The starting design is a 72-residue minibinder with four helices, set against a glycosyltransferase family 2 protein from a Poribacteria bacterium. All structures and binding effects here are inferred by computation, not observed.

Target: MIPVDVLTVLGPGRTIREPVLSALKNQGDVALEHYVIKGPLRLPREGRFDAIVRARNRAKQLGTAHYAMFLDDDIVLPPRGIEKLVLALIFNPRYAAIGIDYQGLAQPSSWAVHVAMRAVLFIRPILERIHFRTEPGTCECLCCCEDIRRMGYCIDYLPGLRAEHLKWL

Starting design: MSIQDNLKALIAESDSLEDLLKQIKKVFDKLSEEDKEAYKKEKKEQYKNVKPDTPGLEFEKKILKAVIKILK

This is the structural model for those sequences.
Amino acid sequence: MIPVDVLTVLGPGRTIREPVLSALKNQGDVALEHYVIKGPLRLPREGRFDAIVRARNRAKQLGTAHYAMFLDDDIVLPPRGIEKLVLALIFNPRYAAIGIDYQGLAQPSSWAVHVAMRAVLFIRPILERIHFRTEPGTCECLCCCEDIRRMGYCIDYLPGLRAEHLKWL
Amino acid sequence: MSIQDNLKALIAESDSLEDLLKQIKKVFDKLSEEDKEAYKKEKKEQYKNVKPDTPGLEFEKKILKAVIKILK
Repeated sequence: MIPVDVLTVLGPGRTIREPVLSALKNQGDVALEHYVIKGPLRLPREGRFDAIVRARNRAKQLGTAHYAMFLDDDIVLPPRGIEKLVLALIFNPRYAAIGIDYQGLAQPSSWAVHVAMRAVLFIRPILERIHFRTEPGTCECLCCCEDIRRMGYCIDYLPGLRAEHLKWL
Repeated sequence: MSIQDNLKALIAESDSLEDLLKQIKKVFDKLSEEDKEAYKKEKKEQYKNVKPDTPGLEFEKKILKAVIKILK
């Protein structure tokens, strides 16, 4: 079984949705260690993305497995989703990370400028070199994709795989 | 379609690792010797930065041994 650390940041007052937990039981030949942390409260005068940036930088330090996955509390993974992401990184040595599309953005002929961090698998040696950040008008996900590509690595969605983004609140 | 795009599609569609390796062999059998050597070089470089006792590395090495046999 392939060790994978699953990293979930919860916003204030949130819990992980039960369908998300149920889906994690069907991820193939992977041994998951699930780390759940409460994200920090937004500080006075903080921008829109500053709290999530702090949370992601704390979360990436959890666990020791070669593969680390960010998974939000409202993303239902397809069967064998994590296993397939691991295999994608193993067979594609230029990739630092690979995500699962939940919005229908991944297309065979389209550029994925922005891979969302709601469901994305990293190799940990590269994740350790990344500092999550934000810029005016730019989310932490886009900044991360830019920094990965500036390091000479690739990041994209795994085409043909789709996760469900739960809308129930 | 690039080799990377081909591999991603095969992985996404796969029903098992065994079937995936059979399909990947077909892709790799079409590579030139130059492309095979470039792939091997990239894989070796990837390992230079990984600690030998990293959890999960044993499984990755098992898969890579199978790939190296395909690339011969």

The binder's Leu7, Ile11, Leu21, Ile24, Phe59, Ile63 and Val67 gather around a target helix bearing Leu87, Ala88, Ile90 and Phe91. Helix 1 also reaches the target's loops at Tyr95 and Leu158, while helix 3 meets its Pro93. Each candidate makes changes to the template, the best design so far.

## Candidate 1

What is the predicted net effect of K8R with F59M?

Result: A net loss, so the template stays. In helix 1, Arg8 keeps the salt bridge to the target's Asp156 but trades a hydrogen bond with Tyr95 for one with Tyr157's backbone. In helix 4, Phe59 touches the target's Ile2 and Ile90, whereas Met59 reaches only Ile2. Losing the broad ring may matter, but neither change is isolated.

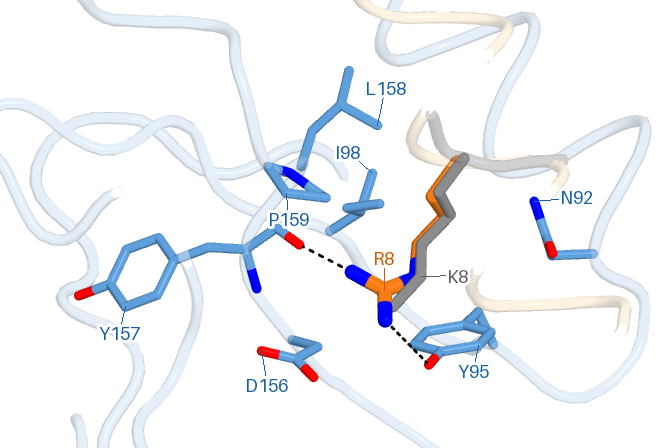
K8R near the target's Tyr95, Asp156 and Tyr157, with the old side chain gray, the new one orange and target residues blue. Only one of the repeated predictions is pictured each time, with dashes for its possible hydrogen bonds; only those that persist from model to model count as bonds in the text.

## Candidate 2

Is predicted binding better after E60K, or not?

Result: Better, yes, and E60K enters the template. This helix 4 position gives up its hydrogen bond to the target's Tyr67 but stays against Ile90. The binder's Lys43 and Gln46 gain hydrogen bonds to the target's backbone, and Ile63 reaches Leu87, though a few other contacts lapse. Reversing the charge may let the binder settle more favorably.

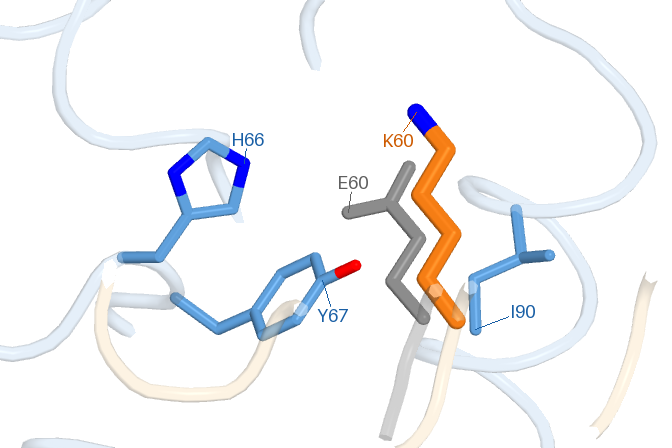
E60K with the target's His66, Tyr67 and Ile90.

## Candidate 3

How should K60M rank against the template in predicted binding?

Result: Below it, so Lys60 stays. Methionine lies against the target's Ile90 just as lysine does, so the contacts do not explain the drop. Since lysine outperforms both an acidic and a neutral side chain, its positive charge may be what helps.

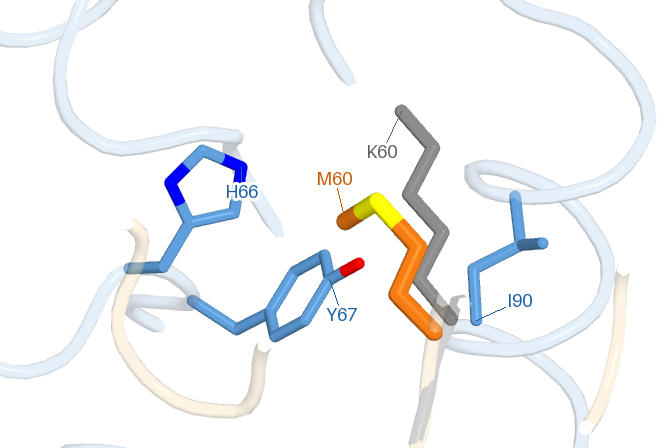
K60M beside the target's His66, Tyr67 and Ile90.

## Candidate 4

If we swap in I24S, is the binder expected to hold on any differently?

Result: Not really, and the template keeps Ile24. From helix 2, isoleucine rests against the target's Phe91, which the small, polar serine only grazes. Other binder residues around that ring may make this contact dispensable.

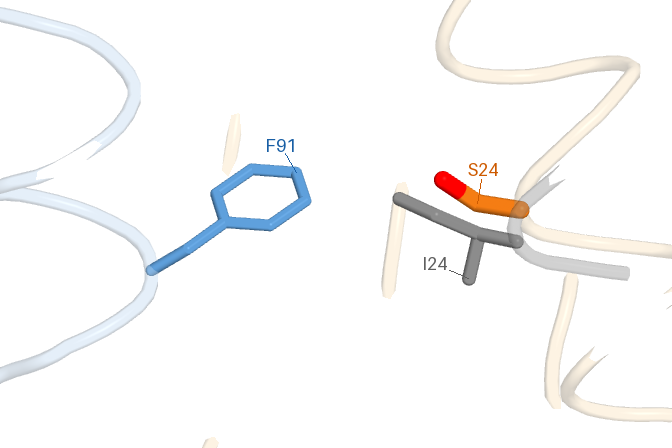
I24S and the target's Phe91.

## Candidate 5

What does G56Y do to predicted binding overall?

Result: A large net loss, and Gly56 stays. This helix 4 glycine only brushes the target's Pro3. With tyrosine, the binder cannot be placed reliably, so there are no new contacts to interpret. A bulky ring may not fit where the backbone passes close to the target.

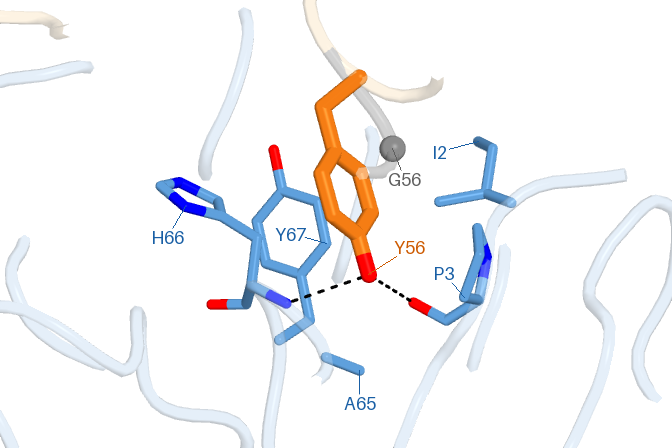
G56Y with the target's Pro3, His66 and Tyr67.

## Candidate 6

Does A12V improve predicted binding, or not?

Result: It does, and A12V is carried forward. In helix 1, valine keeps alanine's backbone hydrogen bond to the target's Lys84 and its contacts with Leu158 and Gly160, then adds Leu161. The branched side chain probably fills this hydrophobic patch better. Elsewhere, the binder's Gln4 gains hydrogen bonds to Asn92 and Phe91's backbone, while its Lys8 loses the salt bridge.

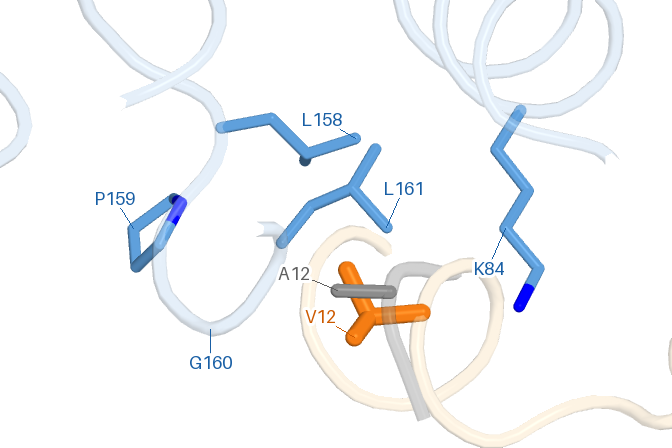
A12V among the target's Lys84, Leu158, Gly160 and Leu161.

## Candidate 7

Where should T54N with F59Y rank in predicted binding?

Result: Above the template, which takes both changes. Loop residue 54 only skims the target's His66 in either form. Tyr59 preserves the ring's contacts with the target's Ile2 and Ile90 while adding a hydroxyl, and the binder's Ser14 regains a backbone hydrogen bond to Lys84. These contacts offer little explanation, and neither change can take the credit alone.

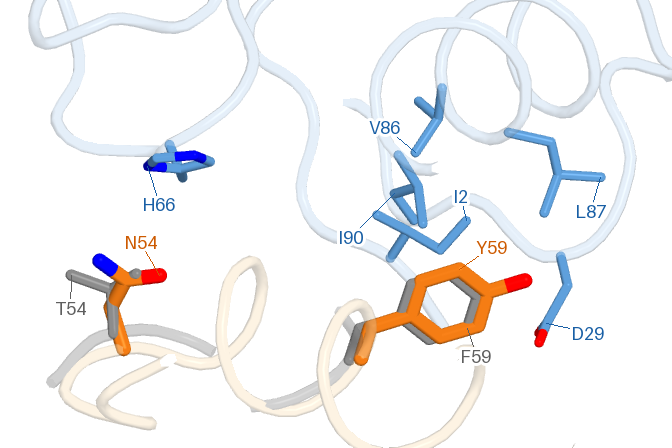
F59Y and T54N with the target's Ile2, His66 and Ile90.

## Candidate 8

With G56K, does the binder's predicted hold change?

Result: Yes, it loosens, so Gly56 remains. Glycine sits lightly beside the target's Pro3, His66 and Tyr67. Lysine instead reaches Thr64 and hydrogen-bonds to its backbone, but the binder's Pro55 leaves Pro3 and Ser14 loses its bond to Lys84. Together with the tyrosine result, this suggests that a large side chain here disturbs the binder's seating.

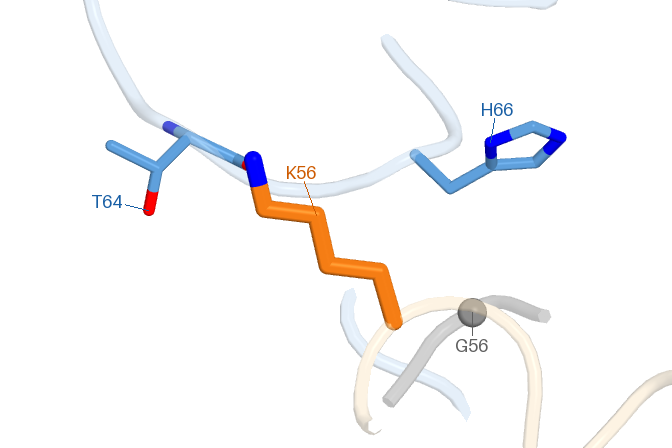
G56K near the target's Thr64 and His66, with the old binder laid onto the new pose.

## Candidate 9

What net effect is predicted for E13A?

Result: Essentially none, and the template stands. Neither glutamate nor alanine at this helix 1 position keeps in touch with the target, so the charge probably contributes little.

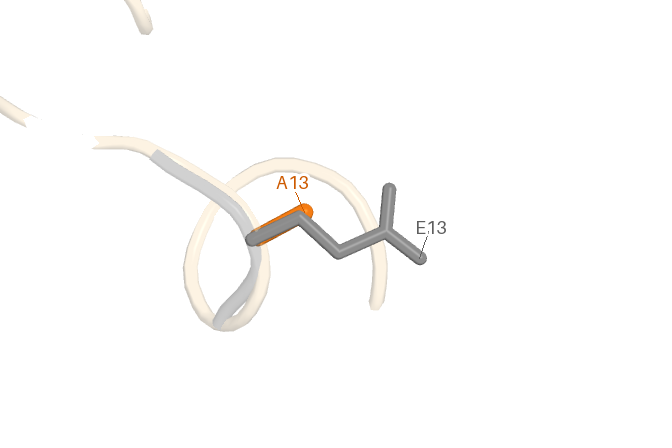
E13A, with no target residue close enough to draw.

## Candidate 10

Is binding expected to be better after K8Q?

Result: Not better; about the same, so Lys8 stays. Glutamine gives up the hydrogen bond and contact with the target's Tyr95, remains against Leu158 and picks up Pro159. The binder's Ser14 also loses its bond to Lys84. Apparently this position can do without a positive charge.

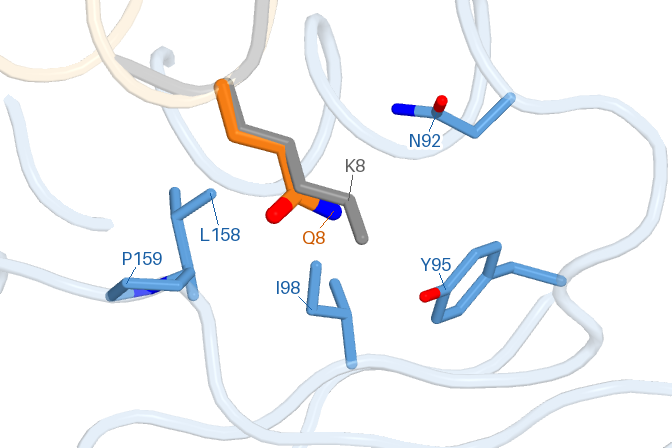
K8Q with the target's Tyr95, Leu158 and Pro159.

## Candidate 11

How should F28Y with D35E place against the template in predicted binding?

Result: About level, and neither is kept. Position 28 in helix 2 gains a hydroxyl and position 35 in helix 3 gains length, but neither engages the target consistently before or after.

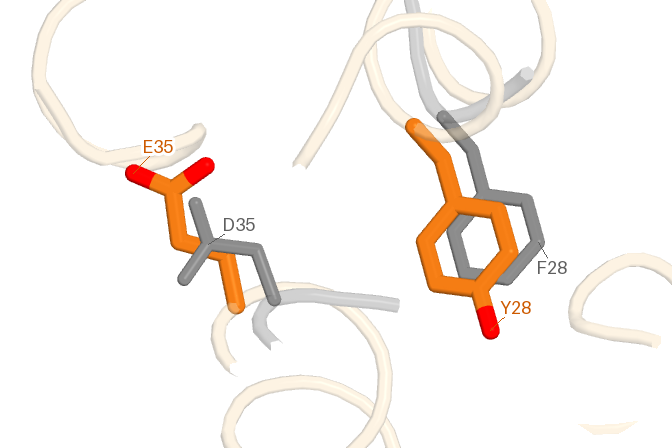
F28Y and D35E, with no target residue near enough to show.

## Candidate 12

If we swap in I63V, does the modelled grip differ?

Result: Not really, so Ile63 remains. In helix 4, the shorter valine no longer reaches the target's Leu87 but still meets Ile90 and Phe91. That remaining hydrophobic contact seems sufficient.

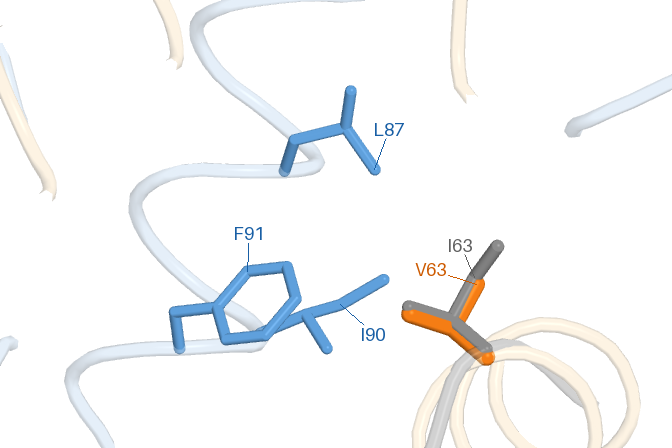
I63V with the target's Leu87, Ile90 and Phe91.

## Candidate 13

What is the net effect of I11V with V67F on computed binding?

Result: A net loss, and both are dropped. In helix 1, Ile11 spans the target's Lys84, Leu87 and Ala88, while valine retains only Lys84. In helix 4, Phe67 meets the target's Phe91 as valine does. Contacts gained by the binder's Leu17, Lys43 and Gln46 do not compensate. Thinner packing at 11 or crowding at 67 could be responsible.

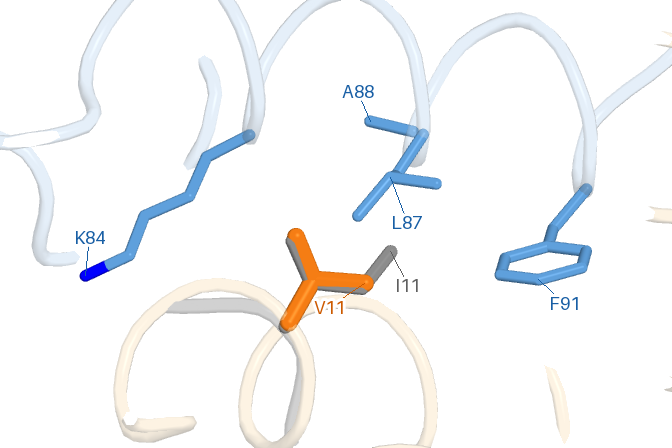
I11V with the target's Lys84, Leu87 and Ala88.

## Candidate 14

Is predicted binding better with K8Q and D15S, or not?

Result: Not better; about unchanged, and the template stands. Gln8 again exchanges the target's Tyr95 for Pro159. In the loop after helix 1, Asp15 has a backbone hydrogen bond to the target's Arg80, which Ser15 hardly reaches. Since K8Q alone is also neutral, that bond appears expendable.

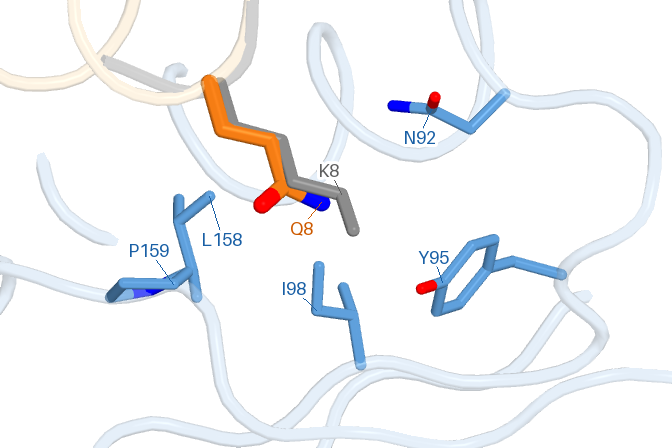
K8Q beside the target's Tyr95, Leu158 and Pro159.

## Candidate 15

How should K72Q rank against the template in predicted binding?

Result: Level with it, so Lys72 stays. The binder's terminal residue makes no lasting target contact in either form, which probably leaves its charge unimportant.

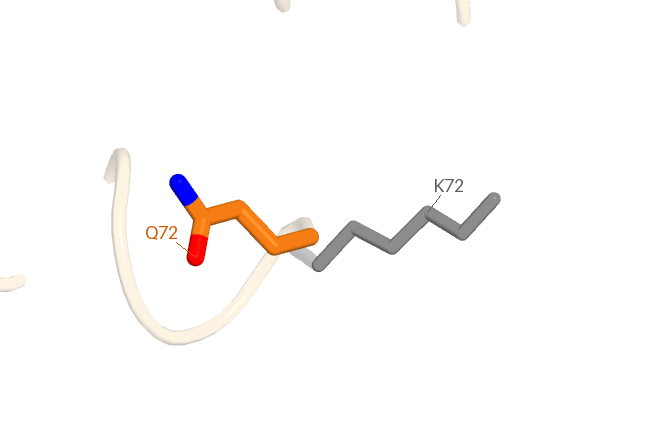
K72Q, with no target residue close enough to appear.

## What the target wants

The best design is candidate 7, carrying A12V, T54N, F59Y and E60K. It is predicted to bind far better than the start, with a confidently modelled interface.

Final design: MSIQDNLKALIVESDSLEDLLKQIKKVFDKLSEEDKEAYKKEKKEQYKNVKPDNPGLEYKKKILKAVIKILK

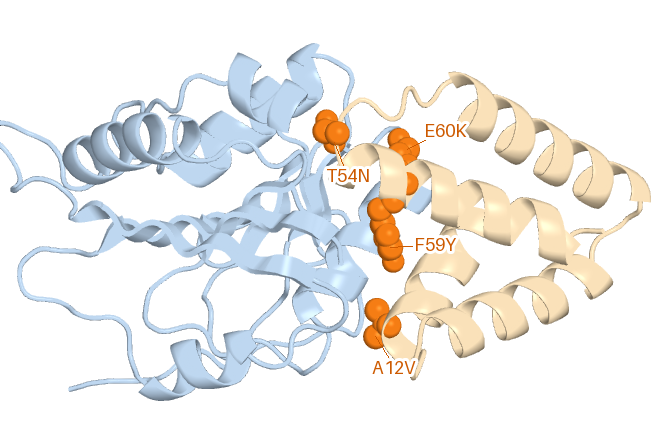
The final complex, with the target pale blue, the binder pale orange and side chains that differ from the start as orange spheres.

The predictions favor hydrophobic cover for the target's Leu87, Ala88, Ile90 and Phe91, supplied by the binder's Leu7, Ile11, Tyr59, Ile63 and Val67. They favor valine at 12 against the target's Leu158 and Leu161, lysine over glutamate or methionine at 60, and glycine at 56. An aromatic ring at 59 also looks suitable, though the evidence comes from paired changes.

At the edges, the binder's Gln4, Lys8, Ser14 and Asp15 provide hydrogen bonds, with leeway at 8 and 15. Positions 24 and 63 tolerate the smaller residues tried. Avoid large side chains at 56, and treat the pairs K8R with F59M and I11V with V67F as predicted liabilities.